# Antibody recognition of a Sphingobacterium lipocalin-like protein

The target is a lipocalin-like protein from Sphingobacterium.

Target sequence (residues unprefixed): MKKTIFNLFVLILTFSMVGCKKDQISDKPISERILGKWTFVSQATETLEPPNPPKVKTKPGETGDYIDFRQDGIIYYVINSSDERQDDYKLNGAEIDIDGGTYTIIELTETSFIMRSIEQEDDITYTTTITLRK

Starting Fv (heavy chain H:, light chain L:, each numbered sequentially): VH: EVQLVESGGGLVKPGGSLRLSCAASGFLFSVTWMSWVRQTPEKRLEWVATIGSSGDLIYFPDSVQGRFTISRDNAKNSLYLQMNSLRAEDTAVYYCARGLFGIFEDGKDSWGQGTTVTVSS VL: DIVMTQTPLSLSVTPGQPASISCKSSQSLLDRYGDNELNWYLQKPGQSPQLLIYLASNRASGVPDRFSGSGSGTDFTLKISRVEAEDVGVYYCLQLLQWPLTFGGGTKVEIK

This is the structural model for those sequences.
Amino acid sequence: MKKTIFNLFVLILTFSMVGCKKDQISDKPISERILGKWTFVSQATETLEPPNPPKVKTKPGETGDYIDFRQDGIIYYVINSSDERQDDYKLNGAEIDIDGGTYTIIELTETSFIMRSIEQEDDITYTTTITLRK
Amino acid sequence: EVQLVESGGGLVKPGGSLRLSCAASGFLFSVTWMSWVRQTPEKRLEWVATIGSSGDLIYFPDSVQGRFTISRDNAKNSLYLQMNSLRAEDTAVYYCARGLFGIFEDGKDSWGQGTTVTVSS
Amino acid sequence: DIVMTQTPLSLSVTPGQPASISCKSSQSLLDRYGDNELNWYLQKPGQSPQLLIYLASNRASGVPDRFSGSGSGTDFTLKISRVEAEDVGVYYCLQLLQWPLTFGGGTKVEIK
């Protein structure tokens, strides 16, 4: 049996309250939980062409970098200490479409937000991992 | 601070088994390729195993293929090496290493302090 | 398998003098992206290995300017412009172009 770290069930988290007779705790929906200003921690890009070893490059965030997810479906972001930019985003379940790129949420807690895009071109897999923190 | 702490080494007779563990902290373990590298008594470094971030991609050199198994538990930030049918030439210090493949957000790689495996009658 | 050959096996260096270490691979380490898949590591006495240089020529974070890597294809050099006491240890190269990953045999650097 195989399991992948692309575990989408983490993205729709329903937690039982500890020691509670109530049903599962109703967590806020993902659309609410992603909102707000997240510190941009890093972007890792993995290139994989079997049977070759992977090639991984990680670009750390600079002080003051962020992605701010707004309720109106717009992100405002600063990466590489740029001027603030904006793009539309769409959330569909555990997937976020940002300006034509599709990311899967692989971790979302009160303080951690990790999303990952996987693209296949011929025999090469490109994986981008965006790490955000509050 | 990135920390990698190996455990499970010891003295074992030829043909025996040991399971090494590596506890990881201070970085995003679940998105990181992990490796085991060993250092022989002659101070040669030998790559032993690599596992991809999901656990699906696993690689070994011929010298340990079929005898060693690598696994990870991303919920526990833990990496494991199951070593079976041990031989004298497996005697080494075993290091858990973060990546080997490129740099991380801190501009570095990281290796643990190692755990010693001695295979001797 | 790619064989990695390091020379010399050991160096004894007067403090403040330069040192140069060679690593040669049995085949080119240049990947399709134009990068040489060659790292350099230092293992100081009593410590685990630590990364000095990645992709042949890039210093890892915190590595002093006196360390530099150069070379392409099959021939690679690590230079220390002025050896200091803290630079003592064994230096290893590692190729990451293809499985199995293979290390050079090591070069021991000492102060005389």
């Amino acid at each position: 049996m195989k399991k992948t770290i692309f575990n989408l069930f983490v993205l729709i988290l329903t937690f039982s309250m500890v020691g509670c007779k109530k049903d599962q705790i109703s967590d806020k929906p993902i659309s609410e939980r992603i909102l707000g200003k997240w510190t941009f921690v890093s972007q890792a890009t993995e290139t994989l062409e079997p049977p070759n070893p992977p090639k991984v490059k990680t670009k750390p965030g600079e002080t003051g970098d962020y992605i701010d997810f707004r309720q109106d479906g717009i992100i405002y972001y600063v990466i590489n200490s740029s001027d603030e930019r904006q793009d539309d985003y769409k959330l569909n379940g555990a997937e976020i479409d940002i300006d034509g790129g599709t990311y899967t949420i692989i971790e979302l807690t009160e303080t951690s937000f990790i999303m990952r895009s996987i693209e296949q071109e011929d025999d090469i897999t490109y994986t981008t991992t965006i790490t955000l923190r509050k | 601070e990135v920390q990698l702490v190996e455990s499970g080494g010891g003295l074992v007779k030829p043909g025996g088994s040991l399971r090494l563990s590596c506890a990881a902290s201070g970085f995003l373990f679940s998105v990181t390729w992990m490796s085991w590298v060993r250092q022989t008594p002659e101070k040669r470094l030998e790559w032993v195993a690599t596992i991809g971030s999901s656990g699906d991609l696993i690689y070994f050199p011929d010298s340990v293929q079929g005898r060693f198994t690598i696994s990870r538990d991303n919920a526990k930030n833990s990496l494991y090496l199951q070593m079976n049918s041990l031989r004298a030439e497996d005697t080494a210090v075993y290091y858990c290493a973060r990546g080997l493949f490129g740099i991380f957000e801190d501009g570095k790689d990281s290796w643990g302090q190692g755990t010693t495996v001695t295979v001797s009658s | 398998d790619i064989v990695m050959t390091q020379t010399p096996l050991s160096l004894s260096v007067t403090p403040g003098q330069p040192a140069s270490i060679s690593c040669k691979s049995s085949q080119s380490l240049l990947d399709r992206y134009g990068d040489n898949e060659l790292n350099w590591y230092l293992q100081k006495p009593g410590q685990s290995p630590q990364l000095l240089i990645y992709l042949a020529s890039n210093r890892a974070s915190g590595v002093p300017d006196r360390f530099s890597g150069s070379g392409s294809g099959t021939d690679f050099t690590l230079k220390i412009s002025r050896v200091e006491a803290e630079d003592v240890g064994v230096y290893y190269c590692l190729q990451l172009l293809q499985w199995p990953l293979t290390f050079g045999g090591g070069t021991k650097v000492e102060i005389k």

All structures and binding effects described here come from computation rather than measurement.

## Trial 1: L:Leu101→Glu

L:Leu101→Glu is predicted to be strongly deleterious. In the starting design, the first reference, this CDR-L3 leucine rests against Pro53 in a proline-rich target loop. The variant cannot be placed reliably on the target. A proline ring offers a carboxylate no partner, so the likely problem is a charge in a nonpolar site.

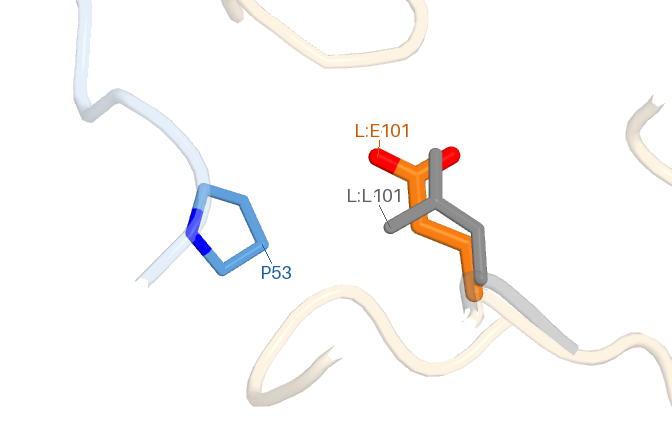
L:Leu101→Glu overlaid on the earlier pose near Pro53, with the old side chain gray, the new one orange and target residues blue. These views use one predicted model apiece and draw its polar contacts as dashes; the discussion ignores those that don't recur across predictions.

## Trial 2: H:Ser53→Lys

H:Ser53→Lys comes out ahead in the prediction and becomes the reference. The CDR-H2 serine only grazes Arg116, whereas the longer lysine forms a salt bridge with Glu46, which plausibly outweighs its proximity to the positive Arg116. The pose also moves: L:Leu55 gains contact with Lys57, and H:Leu28 leaves Thr131.

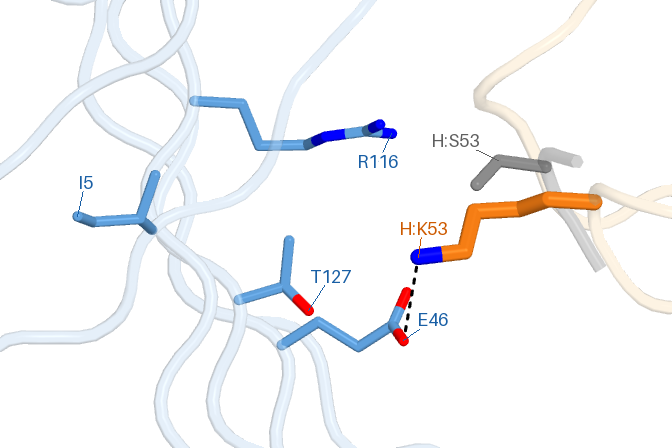
H:Ser53→Lys with Glu46, Arg116 and Thr127.

## Trial 3: H:Val31→Leu / H:Phe104→Gly / L:Arg32→Lys

This combination is predicted to boost binding, and all three mutations are carried forward. In CDR-H1, valine skims Ile106 and Arg116, while leucine packs against Ile106, a good hydrophobic match. H:104 stays in marginal contact with Thr58 without its ring, and L:Lys32 preserves the salt bridge to Glu49. The close approach of H:Lys53 to Arg116 also disappears. Better packing and less repulsion may both help, but no single mutation can be credited.

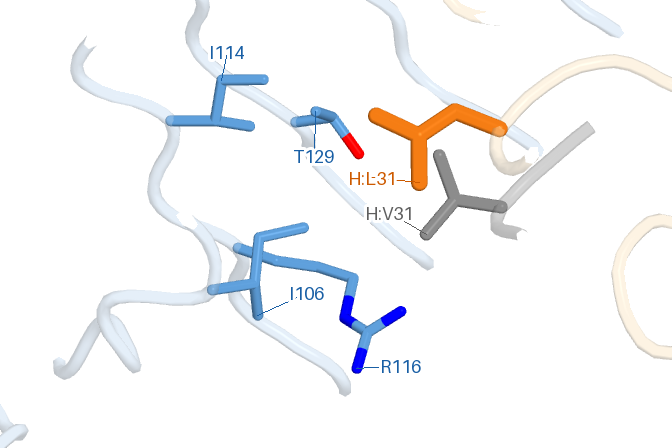
H:Val31→Leu with Ile106, Ile114, Arg116 and Thr129.

## Trial 4: L:Glu37→Leu

The prediction for L:Glu37→Leu is neutral, so the reference stands. This CDR-L1 position trades a salt bridge with Lys55 for packing against the same lysine. Nearby, L:Tyr33 gives up Lys55 and gains a hydrogen bond to Tyr126. The glutamate may be dispensable because L:Asp31 and L:Asp35 also pair with Lys55.

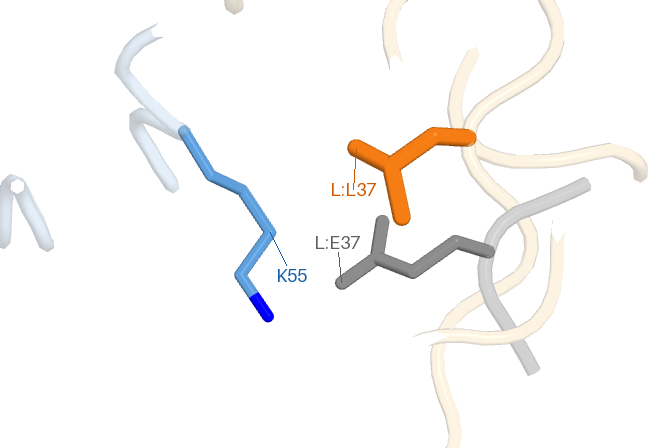
L:Glu37→Leu beside Lys55.

## Trial 5: L:Leu55→Arg / L:Trp99→Asp / L:Leu101→Phe

These mutations underperform severely in silico and are discarded. No dependable complex emerges, so only the old contacts guide interpretation. L:Leu55, in CDR-L2, lies against Lys57, which could repel an arginine. L:Trp99 hydrogen-bonds to the Pro51 backbone and covers Asn52, Pro53 and Pro54, a surface that a small, charged aspartate could hardly match. Phenylalanine at L:101 remains nonpolar but might crowd Pro53. Any of these could be responsible.

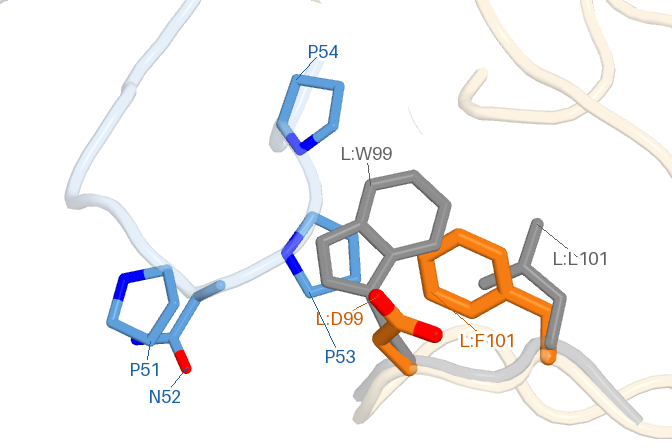
L:Trp99→Asp / L:Leu101→Phe overlaid on the earlier pose, with Pro51, Asn52, Pro53 and Pro54.

## Trial 6: H:Leu28→Thr / H:Thr32→Val / L:Glu37→Leu

This variant outperforms the reference in silico and replaces it. In CDR-H1, the smaller H:Thr28 keeps the contact with Ile114, and neither residue at H:32 touches the target consistently. L:Leu37 repeats the rearrangement around Lys55 and Tyr126 seen in trial 4, and H:Leu57 loses its packing on Leu48. Since L:Glu37→Leu is neutral alone, the heavy-chain mutations probably contribute, though the contacts do not reveal how.

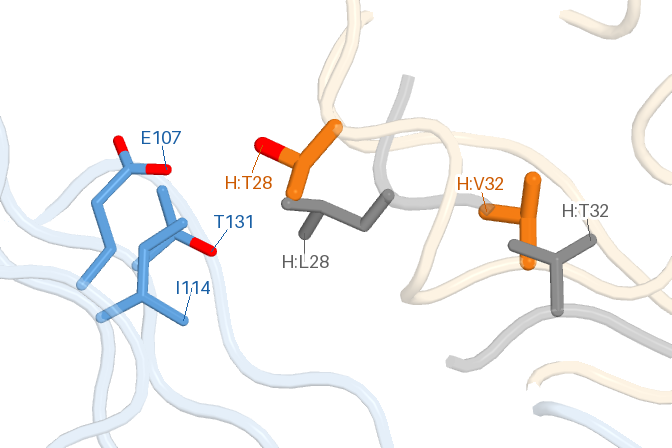
H:Leu28→Thr / H:Thr32→Val with Glu107, Ile114 and Thr131.

## Trial 7: H:Phe101→His / L:Tyr33→Phe / L:Trp99→Leu

Together these are predicted to diminish binding, and none is kept. In CDR-H3, histidine preserves the main-chain hydrogen bond to Val56 and the packing on Pro54, adds a bond to the Pro54 backbone, but loses Pro53. L:Phe33 retains Thr47 and reaches Ile124, yet lacks the hydroxyl that bonds to Tyr126. L:Leu99 keeps only Pro53 of the tryptophan's partners. The H:Thr28–Ile114 and L:Asp35–Lys55 packing also lapses. Aromatic faces stack well on proline rings, so thinner coverage of the loop is a plausible cause.

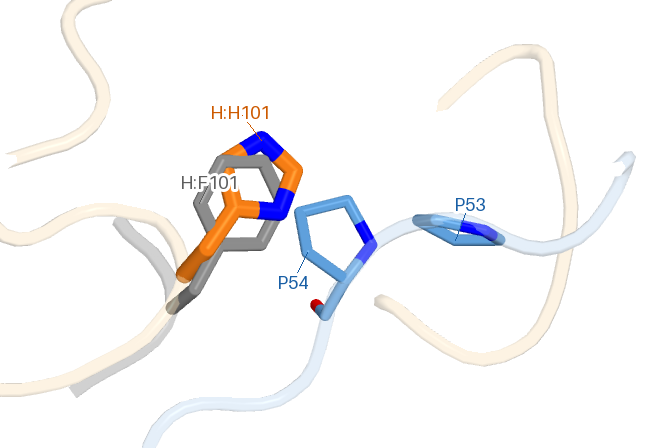
H:Phe101→His with Pro53 and Pro54, the old binder overlaid on the new pose.

## Trial 8: H:Phe101→Trp / H:Gly104→Ser / L:Asp35→His

The variant falls far behind in the prediction and is set aside. H:Trp101 still covers Pro53 and Pro54 but loses the main-chain bond to Val56, and H:Ser104 lacks even the glycine's faint contact with Thr58. L:His35 merely brushes Lys57, where aspartate forms salt bridges with both Lys55 and Lys57. The binder shifts, separating H:Thr28 from Ile114, L:Tyr33 from Thr47 and L:Trp99 from Pro54. The lost charge pairing and the bulkier ring are both suspects.

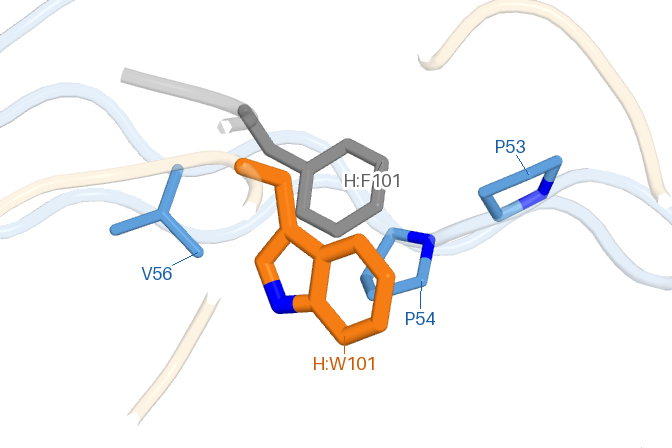
H:Phe101→Trp with Pro53, Pro54 and Val56.

## Trial 9: H:Gly104→Ser / L:Asp35→Arg / L:Leu101→Glu

A large deleterious effect is predicted, and the reference is retained. The variant finds no credible binding position. Arginine at L:35 would face Lys55 and Lys57 with a like charge, and serine could restrict the CDR-H3 backbone near Thr58. However, L:Leu101→Glu is severely unfavorable alone in trial 1, so this result says little about the other two mutations.

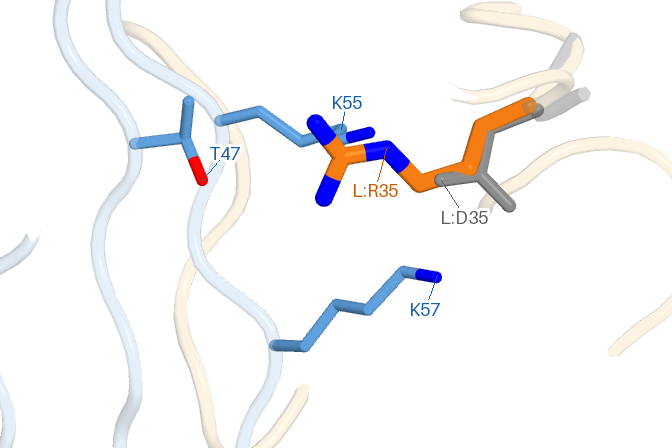
L:Asp35→Arg overlaid on the earlier pose, with Thr47, Lys55 and Lys57.

## Trial 10: H:Lys53→Glu / H:Leu100→Ile / L:Leu97→His

This set is predicted to be neutral and is not adopted. Reversing the charge at H:53 exchanges the salt bridge with Glu46 for one with Arg116, leaving the new carboxylate close to Glu46. With opposite target charges on hand, either sign can apparently find a partner. H:100 has no lasting target contact before or after, L:97 remains on the fringe of Asn52 and Pro53, and H:Thr28 slips off Ile114.

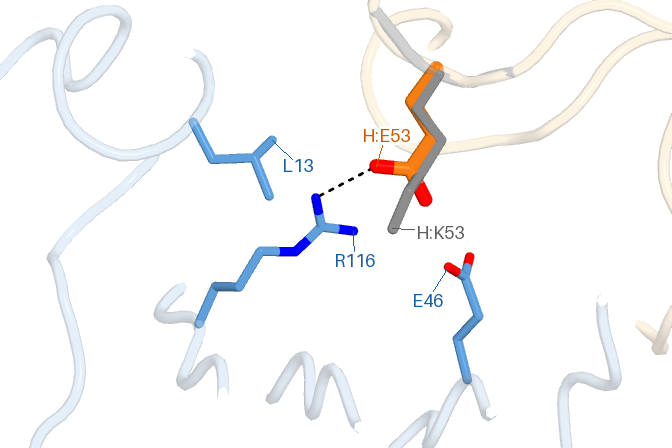
H:Lys53→Glu with Glu46 and Arg116, the old binder overlaid on the new pose.

## Trial 11: L:Lys32→Arg / L:Tyr33→Phe / L:Trp99→Leu

These mutations underperform in silico and are dropped. Arginine keeps the salt bridge to Glu49. L:Phe33 holds Thr47 but cannot hydrogen-bond to Tyr126, while L:Leu99 retains Pro53 and forfeits Pro51, Asn52 and Pro54. The two aromatic replacements also occur in trial 7, which points to one or both as the cost.

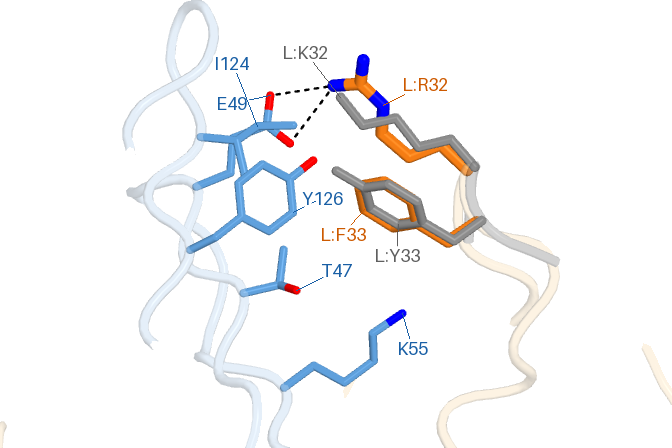
L:Tyr33→Phe / L:Lys32→Arg with Thr47, Glu49, Lys55, Ile124 and Tyr126.

## Trial 12: H:Leu31→Gln / H:Phe101→Ile / H:Gly102→Lys

Predicted binding diminishes sharply, so the reference is unchanged. H:Gln31 exchanges hydrophobic contact with Ile106 and Ile114 for packing and a hydrogen bond with Arg116. H:Ile101 keeps Pro54 but loses Pro53 and the main-chain bond to Val56. H:Lys102 presses on Val56, which glycine scarcely meets.

In the altered pose L:Asp35 packs against Lys57, but the H:Ile103 backbone bond to Thr58 is gone, as are the H:Glu105–Val41 and H:Thr28–Ile114 contacts. CDR-H3 seems to have lost its alignment with the target strand, though the individual effects cannot be separated.

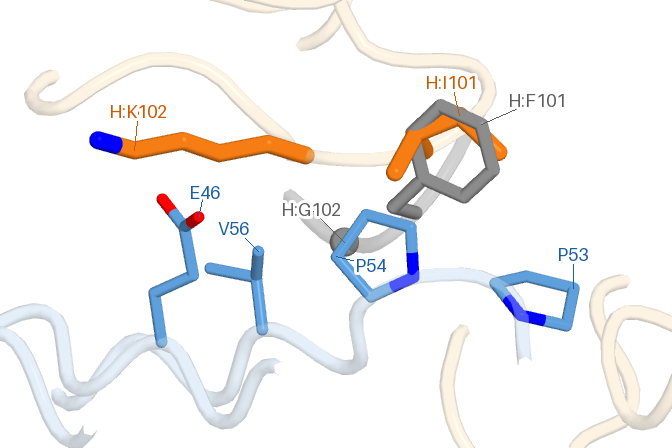
H:Phe101→Ile / H:Gly102→Lys with Glu46, Pro53, Pro54 and Val56.

## Trial 13: H:Gly102→Leu

H:Gly102→Leu comes out behind in the prediction and is not retained. Glycine lightly contacts Val56, and leucine achieves only glancing contact with Val56 and Thr58. H:Leu31 gains Arg116 and H:Glu105 moves from Val41 to Thr131, but H:Thr28 leaves Ile114 and the H:Phe101–Val56 backbone bond breaks. That bond is also lost with the lysine of trial 12, suggesting that glycine's size or flexibility lets the two main chains meet.

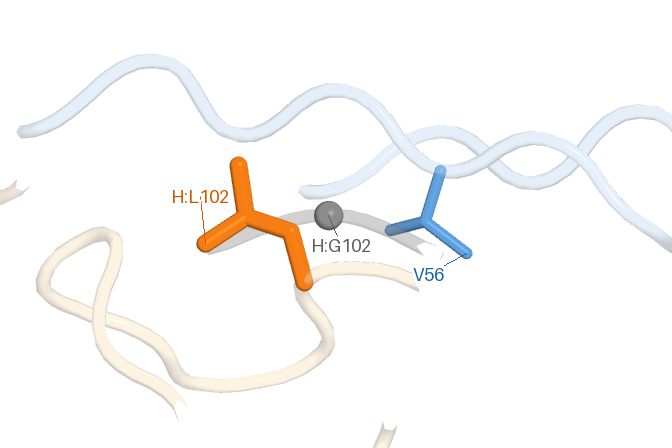
H:Gly102→Leu beside Val56.

## Trial 14: H:Leu57→Met

No appreciable change is predicted for H:Leu57→Met, and leucine stays. The CDR-H2 leucine hardly reaches Leu48, while the flexible methionine settles against Pro50. This new contact appears to be worth little.

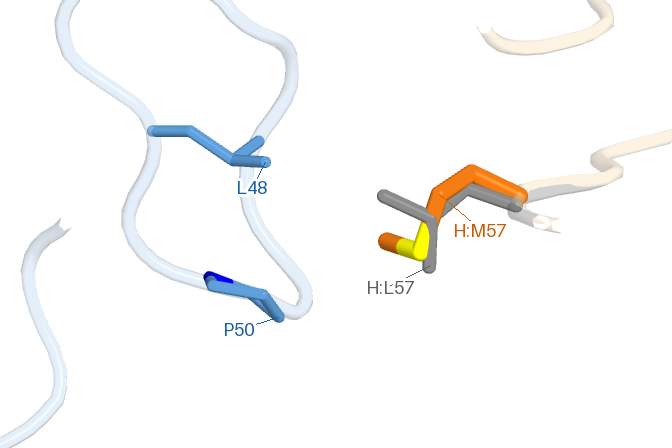
H:Leu57→Met with Leu48 and Pro50.

## The final design

The best design is that of trial 6, which comes out far ahead of the start in the prediction, with a confidently modelled interface. It carries H:Leu28→Thr / H:Val31→Leu / H:Thr32→Val / H:Ser53→Lys / H:Phe104→Gly / L:Arg32→Lys / L:Glu37→Leu.

Final sequence: VH: EVQLVESGGGLVKPGGSLRLSCAASGFTFSLVWMSWVRQTPEKRLEWVATIGKSGDLIYFPDSVQGRFTISRDNAKNSLYLQMNSLRAEDTAVYYCARGLFGIGEDGKDSWGQGTTVTVSS VL: DIVMTQTPLSLSVTPGQPASISCKSSQSLLDKYGDNLLNWYLQKPGQSPQLLIYLASNRASGVPDRFSGSGSGTDFTLKISRVEAEDVGVYYCLQLLQWPLTFGGGTKVEIK

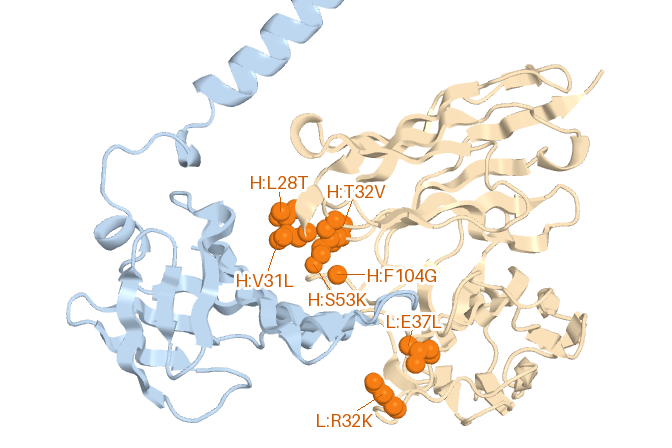
The final complex, with the target pale blue, the binder pale orange and side chains that differ from the start as orange spheres.

## What the target wants from a binder

The predictions favor aromatic and aliphatic cover for the Pro51–Pro54 loop, supplied by L:Trp99, L:Leu101, H:Phe101 and H:Trp33. Along the adjoining strand, they favor backbone hydrogen bonds from H:Phe101 to Val56 and from H:Ile103 to Thr58, with glycine between them at H:102.

Around this core, the preferred design matches charges: L:Asp31 and L:Asp35 with Lys55, L:Asp35 also with Lys57, a basic L:32 with Glu49, and H:Glu105 with Arg133. Lysine at H:53 pairs with Glu46 and is favored over serine, although glutamate is tolerated in one combination. H:Leu31 suits the hydrophobic Ile106 and Ile114, and L:Tyr33 links Thr47 and Tyr126. L:37 and H:57 each accept both residues tried.

The clearest predicted liabilities are an acid at L:101 and a bulky side chain at H:102. On evidence from combined mutations only, the predictions also discourage replacing L:Trp99, L:Tyr33 or H:Phe101, or removing the negative charge at L:35.